Substitutions in a minibinder against a nematode cullin neddylation protein

The target is Defective in cullin neddylation protein from Panagrolaimus davidi, possibly a single domain of it.

Target sequence: MNELTKFMKNSASQIKDPESFKEFYNFSFDYAKPLRTTGLDLLTAIAYWKIIFVKNQRVDKWISFLEKEEKRGVTKDEWKIFLDFLNTVKEDFSNYDPEDAWPVRIDDFVDFCKESC

Starting minibinder: RRRRRRRRRRRRRREEEEERRRRGGNLLYIIGRGYLLYEYLYEALISIMKEFASSSSSAEEAEEIIKDISLLSSILEKIARKLEEHIKELNQ

Computed backbone of the complex, before any changes:
Amino acid sequence: MNELTKFMKNSASQIKDPESFKEFYNFSFDYAKPLRTTGLDLLTAIAYWKIIFVKNQRVDKWISFLEKEEKRGVTKDEWKIFLDFLNTVKEDFSNYDPEDAWPVRIDDFVDFCKESC
Amino acid sequence: RRRRRRRRRRRRRREEEEERRRRGGNLLYIIGRGYLLYEYLYEALISIMKEFASSSSSAEEAEEIIKDISLLSSILEKIARKLEEHIKELNQ
């Protein structure tokens, strides 16, 4: 009993650095989705993004884009790469390269942002 | 020849003990991360409910907030069930 409680507290302190946060972010997708499914339904994915990234303007715009797009679930690759996109691509998209191996959804999001600005 | 069989039995026992130890550590990691996810969602739910209780909302805003509360509650229930299963597995 005390070992489990101690382990939970240690786990919480471990996600403060960027590498541990990335592992937690990726874990959340797998833990949340139903067994033997390949993706996460869009509404659940949006709820998780709102919670994990509180008060993040770029994530808010990403969610707005997804709500206007086709109601498709989120694949594991899309989930994982979105965090990489947030961490590496500047808000003005000056370092965004459409020839990099981004998912099509990310390319479409960038176009959405450029048309809305 | 008999020494060969004794060494193979010891090796299998050791491998089984190492695998059991590995499984126990894996379950603790999964339970810890699952509980952390539960905490994040629970705090978000409480925060949303506090804001809703303390503010005047339009009917449309209230409807959307209730949808968010309902979705978060459903997700929390699913995570709680998974945590219960893993905790039971750990205690075996």

All structures and effects on binding described here are computed, not measured.

1. Tyrosine in place of Ile79, in the binder's second helix, is predicted to weaken binding. Isoleucine rests against the target's Tyr31, whereas the mutant cannot be placed reliably on the target. The larger, rigid ring may not fit there.

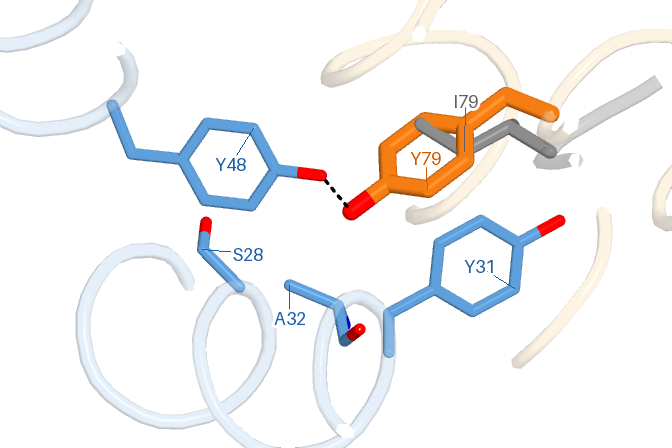
Tyrosine in place of Ile79 near target Ser28, Tyr31, Ala32 and Tyr48, with the old side chain gray, the new one orange and target residues blue. Here and below, any dashes link polar atoms that lie close in one sampled model; the discussion ignores those that don't recur across predictions.

2. Phenylalanine in place of Leu41, in the first helix, gives a large predicted gain. Leucine meets only the target's Ile51, while the ring also reaches Ala47 and Tyr48, probably filling this hydrophobic patch more completely. Binder Arg33 and Leu37 gain contacts, although Ala44, Leu71 and Leu72 lose some. This mutant becomes the parent sequence.

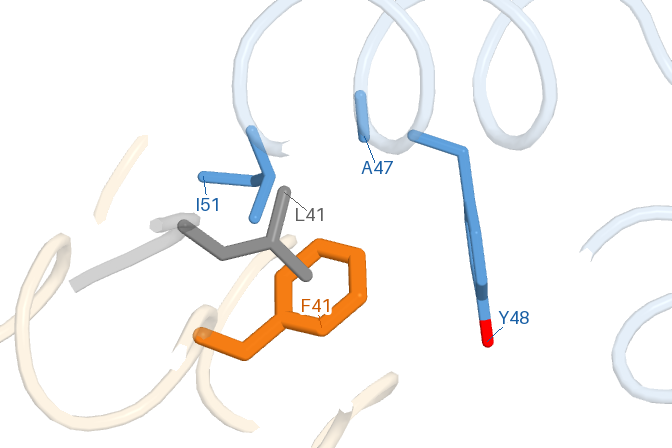
Phenylalanine in place of Leu41, with target Ala47, Tyr48 and Ile51.

3. Tyrosine in place of Ala44, in the first helix, is computed to be strongly unfavorable. The ring lies against the target's Ile51, which alanine only grazes, but binder Tyr29 loses target Phe27. A local gain may thus come at a cost elsewhere.

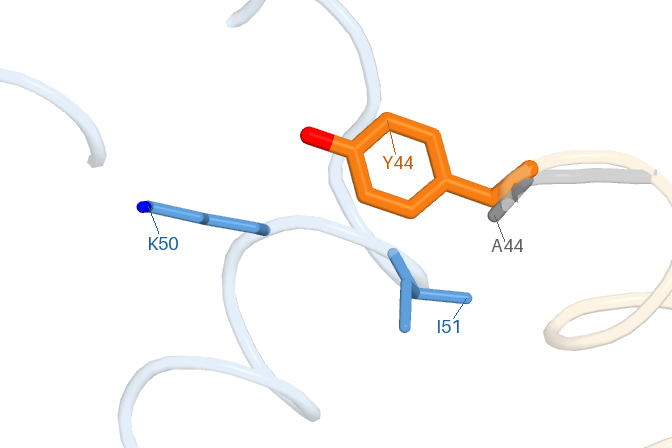
Tyrosine in place of Ala44, with target Lys50 and Ile51 and the old binder overlaid on the new pose.

4. With tyrosine in place of Gly34, in the first helix, the predicted loss is large. Glycine just brushes the target's Phe27 and Tyr31, and the mutant has no dependable binding mode. The gap beside these rings may not accommodate another rigid ring.

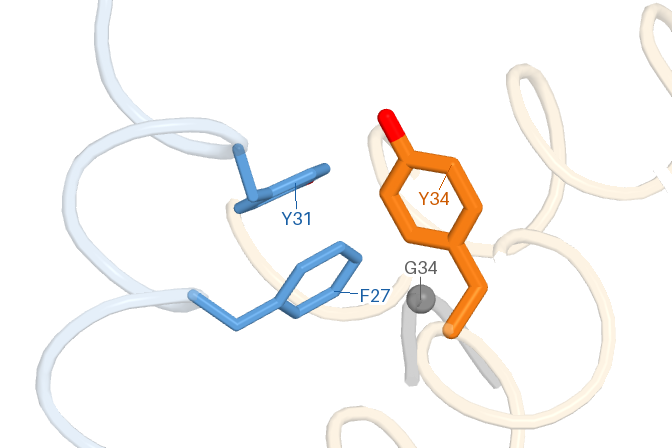
Tyrosine in place of Gly34, with target Phe27 and Tyr31.

5. Methionine in place of Tyr35, in the first helix, is heavily disfavored by the calculation. In the parent sequence this tyrosine has no lasting target contact, while methionine reaches the target's Leu4 and Met8. Binder Leu83 gains a backbone hydrogen bond to target Tyr31, and binder Tyr29 leaves Phe27. These changes do not readily explain so large a loss.

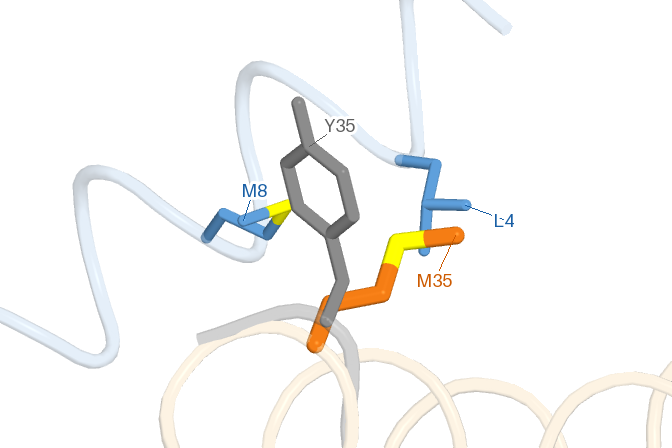
Methionine in place of Tyr35, with target Leu4 and Met8 and the old binder overlaid on the new pose.

6. Tryptophan in place of Tyr29, in the first helix, brings a predicted loss. Tyrosine touches the target's Glu23 and Phe27 and hydrogen-bonds to Glu23. Tryptophan keeps only Phe27, so here the larger ring apparently fails to make up for losing Glu23.

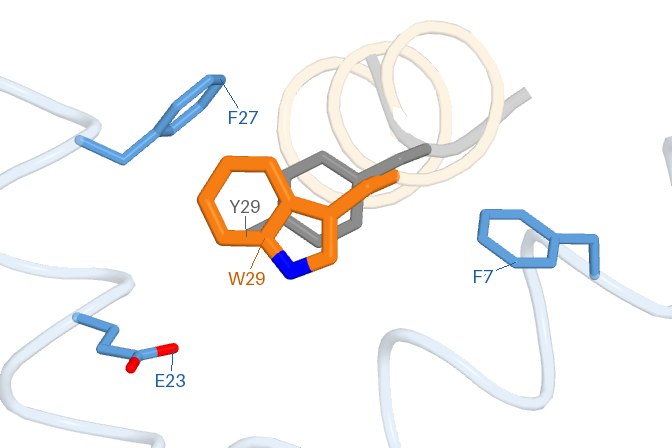
Tryptophan in place of Tyr29, with target Phe7, Glu23 and Phe27 and the old binder overlaid on the new pose.

7. Arginine in place of Tyr35, valine in place of Ile46, tyrosine in place of Ile75 and methionine in place of Leu83 are together predicted to weaken binding greatly. In the second helix, Tyr75 keeps the target's Tyr48, adds Ala47 and hydrogen-bonds to Thr44. The other substituted positions have little or no target contact. However, the binder moves, losing its hydrogen bond to Glu23 and contacts with Phe24 and Ser28, which may outweigh the additions.

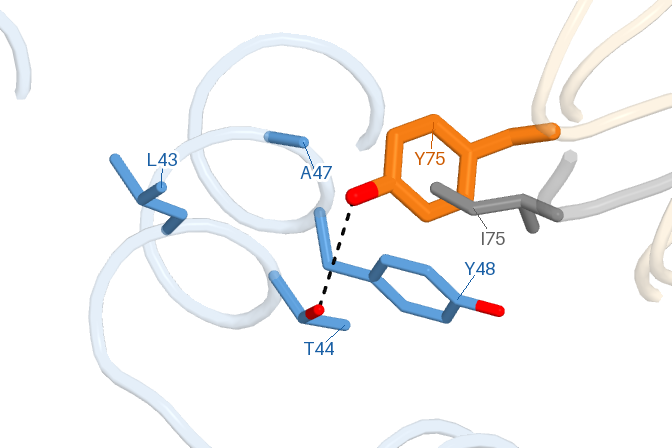
Tyrosine in place of Ile75, with target Leu43, Thr44, Ala47 and Tyr48.

8. The calculation strongly disfavors tyrosine in place of Phe41, tryptophan in place of Glu43, valine in place of Ile46 and phenylalanine in place of Leu83. No credible complex emerges. Of these positions, only 41 is firmly in the interface, so a hydroxyl pushed into the target's Ala47, Tyr48 and Ile51 patch is a plausible but unproven cause.

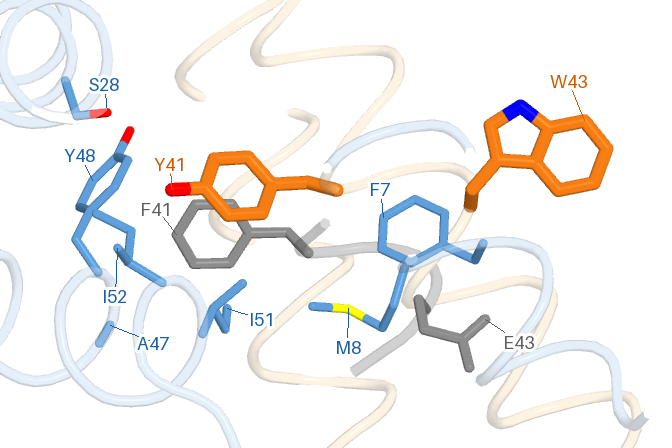
Tyrosine in place of Phe41 and tryptophan in place of Glu43, with target Phe7, Met8, Ser28, Ala47, Tyr48, Ile51 and Ile52.

9. Arginine in place of Glu39, aspartate in place of Glu43, tyrosine in place of Ile46 and alanine in place of Lys50, all in the first helix, are computed to be unfavorable. None of these positions holds a steady contact with the target before or after, so the contacts leave the result unexplained.

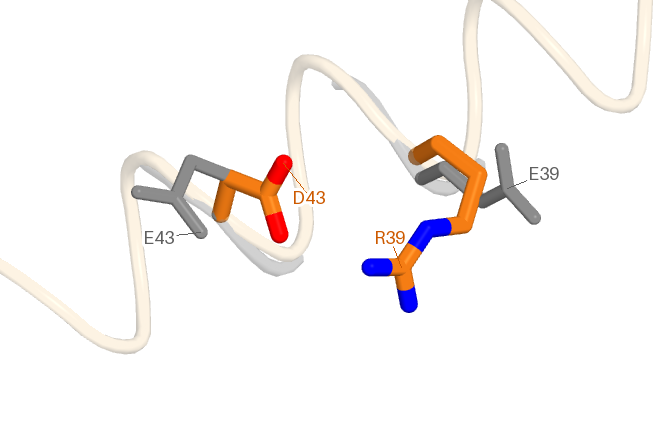
Aspartate in place of Glu43 and arginine in place of Glu39, with the old binder overlaid on the new pose and no target residue near enough to draw.

10. Threonine in place of Arg33, in the first helix, leaves predicted binding about the same. Arginine's salt bridge to the target's Glu23 disappears, but threonine keeps Phe24 and Phe27 and adds Tyr31. As the binder repositions, hydrogen bonds to the target's backbone rearrange and binder Tyr29 loses its bond to Glu23. Gains and losses seem to cancel, and the parent sequence keeps arginine.

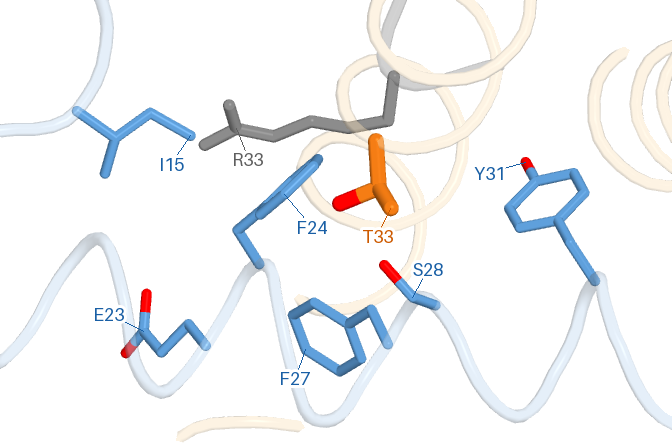
Threonine in place of Arg33, with target Ile15, Glu23, Phe24, Phe27, Ser28 and Tyr31.

11. A large predicted loss follows from tyrosine in place of Lys82, in the second helix. Lysine lies along the target's Tyr31 and hydrogen-bonds to its backbone, whereas the mutant's placement is uncertain. A stiff ring probably cannot copy that pairing of a flexible chain with a charged tip.

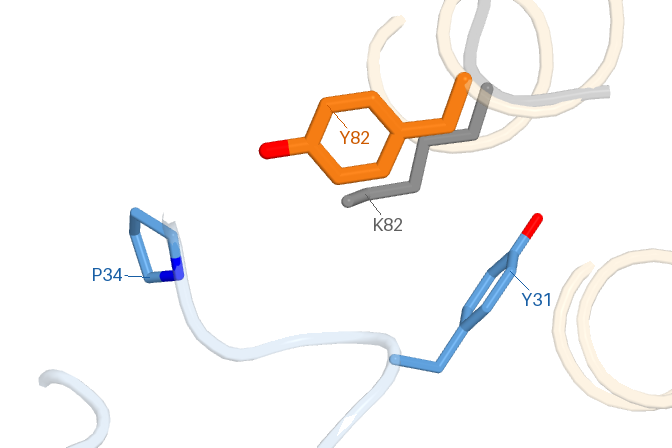
Tyrosine in place of Lys82, with target Tyr31 and Pro34 and the mutant overlaid on the earlier pose.

12. Tryptophan in place of Tyr29, leucine in place of Gly34, tyrosine in place of Glu39 and tyrosine in place of Ala44, all in the first helix, are predicted to strengthen binding. Trp29 touches the target's Glu23 and Phe27, though without the hydrogen bond. Leu34 settles against Phe27 and Tyr31, Tyr39 newly reaches Met8, and Tyr44 meets Ile51 and hydrogen-bonds to Lys50. Binder Ile31, Arg33 and Tyr35 gain contacts, while Leu37, Tyr40 and Ile79 lose some. Trp29 and Tyr44 were each disfavored alone, so their effects may depend on context, and no single substitution can be credited. All four enter the parent sequence.

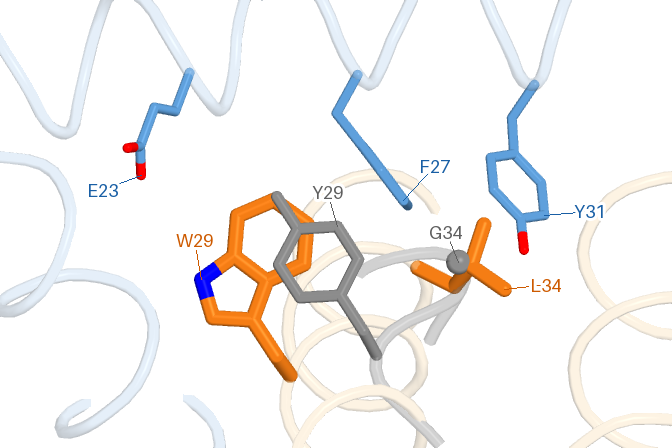
Tryptophan in place of Tyr29 and leucine in place of Gly34, with target Glu23, Phe27 and Tyr31.

13. Asparagine in place of Gly32, glutamate in place of Tyr40, glutamine in place of Lys78 and phenylalanine in place of His86 are computed to be highly unfavorable. The mutant finds no trustworthy position. In the parent sequence, Gly32 lies near the target's Phe7 and Ser11, and Tyr40 covers Ile51. From the second helix, Lys78 hydrogen-bonds to the backbone of Tyr31 and Ala32, and His86 to Tyr31. Crowding, a charge beside Ile51 or lost hydrogen bonds could each contribute.

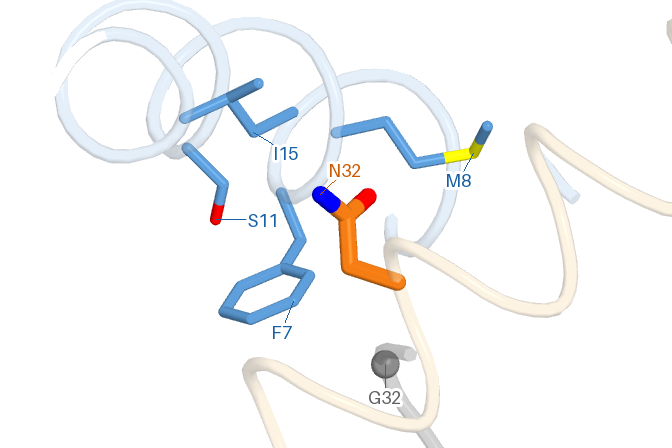
Asparagine in place of Gly32, with target Phe7, Met8, Ser11 and Ile15.

14. Lysine in place of Arg33, phenylalanine in place of Leu36, threonine in place of Phe41 and phenylalanine in place of Ile79 produce a large predicted loss. In the first helix, Lys33 lacks arginine's hydrogen bond to the target's Gln14 and its contact with Ile15, Phe36 misses Met8, and Thr41 gives up Ala47 and Tyr48. Phe79 does engage Tyr48, and other contacts come and go. Given mutant 2, shrinking position 41 is a likely contributor.

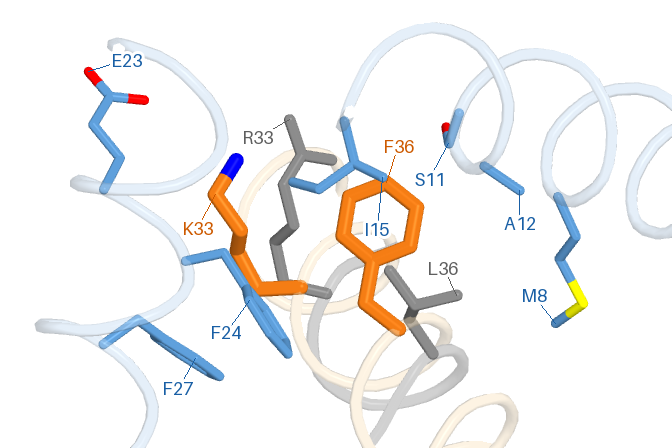
Phenylalanine in place of Leu36 and lysine in place of Arg33, with target Met8, Ser11, Ala12, Ile15, Glu23, Phe24 and Phe27.

15. Valine in place of Ile30, threonine in place of Arg33, methionine in place of Tyr35 and isoleucine in place of Leu71 are predicted to weaken binding sharply. Val30 still meets the target's Phe27 and Tyr31, and Ile71 keeps Leu43. Thr33 loses Gln14 and Ile15, while Met35 and binder Ile31 both lose Phe7. Methionine at 35 was also costly alone, making it a suspect, although it is not isolated here.

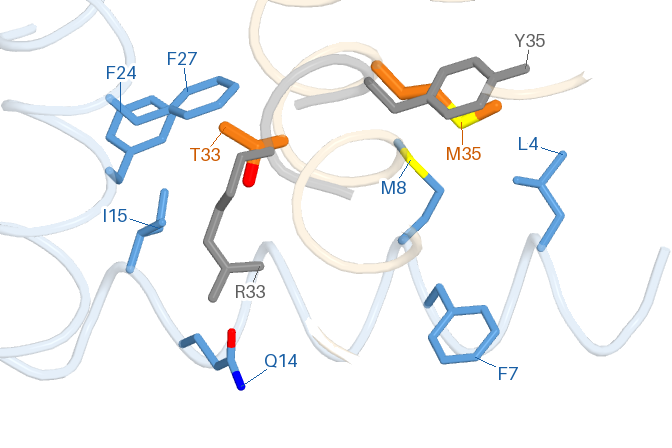
Threonine in place of Arg33 and methionine in place of Tyr35, with target Leu4, Phe7, Met8, Gln14, Ile15, Phe24 and Phe27.

16. Lysine in place of Trp29, lysine in place of Leu37, methionine in place of Leu72 and glutamine in place of Ile79 are strongly disfavored by the calculation. No convincing arrangement is found. Leu72 and Ile79 only skim the target, but Trp29 covers its Glu23 and Phe27, and Leu37 nestles among Phe24, Phe27, Ser28 and Tyr48. Burying a charge among those rings is probably costly.

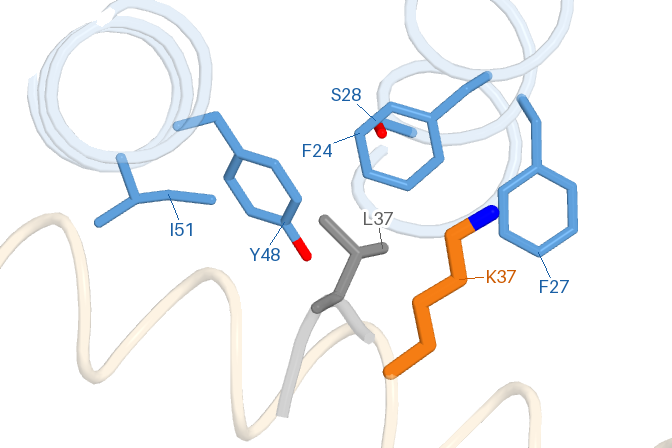
Lysine in place of Leu37, with target Phe24, Phe27, Ser28, Tyr48 and Ile51 and the mutant overlaid on the earlier pose.

The best design is mutant 12, which carries Trp29, Leu34, Tyr39, Phe41 and Tyr44. Its interface is modelled with confidence, and it is predicted to bind far better than the starting minibinder.

Final sequence: RRRRRRRRRRRRRREEEEERRRRGGNLLWIIGRLYLLYYYFYEYLISIMKEFASSSSSAEEAEEIIKDISLLSSILEKIARKLEEHIKELNQ

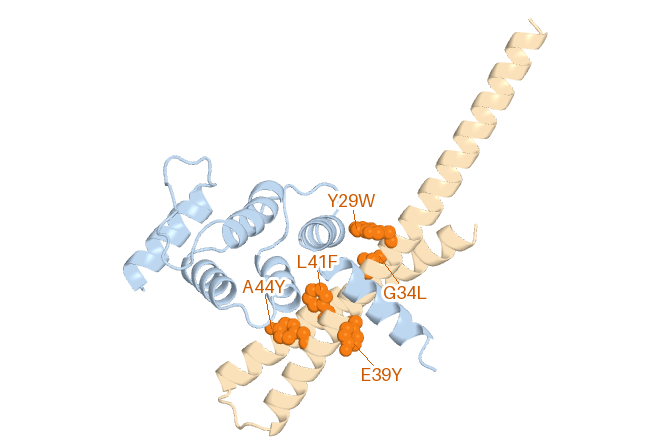
The final complex, with the target pale blue, the binder pale orange and side chains that differ from the start as orange spheres.

The predictions favor a binder whose first helix covers the target's helical face with hydrophobic and aromatic side chains. The clearest preference is phenylalanine at 41, against target Ala47, Tyr48 and Ile51. In the best design, binder Trp29, Ile30, Leu34, Leu36 and Leu37 cover the region of target Phe24, Phe27 and Tyr31, while Ile31, Tyr35 and Tyr39 cover Leu4, Phe7 and Met8, and Tyr40 adds to the cover on Ile51. Hydrogen bonds run from binder Arg33 to Gln14, from Tyr44 to Lys50, and from Lys78 and His86 to the Tyr31 region. The second helix also supplies aliphatic contacts through Leu71 and Ile75.

The calculation argues against tyrosine at 34, 79 or 82 and methionine at 35. Less certainly, since they appear only in combinations, it disfavors charges at 37 or 40 and hydroxyl-bearing side chains at 41. Trp29 and Tyr44 are favored only as part of the set with Leu34 and Tyr39, so they are best kept with those partners.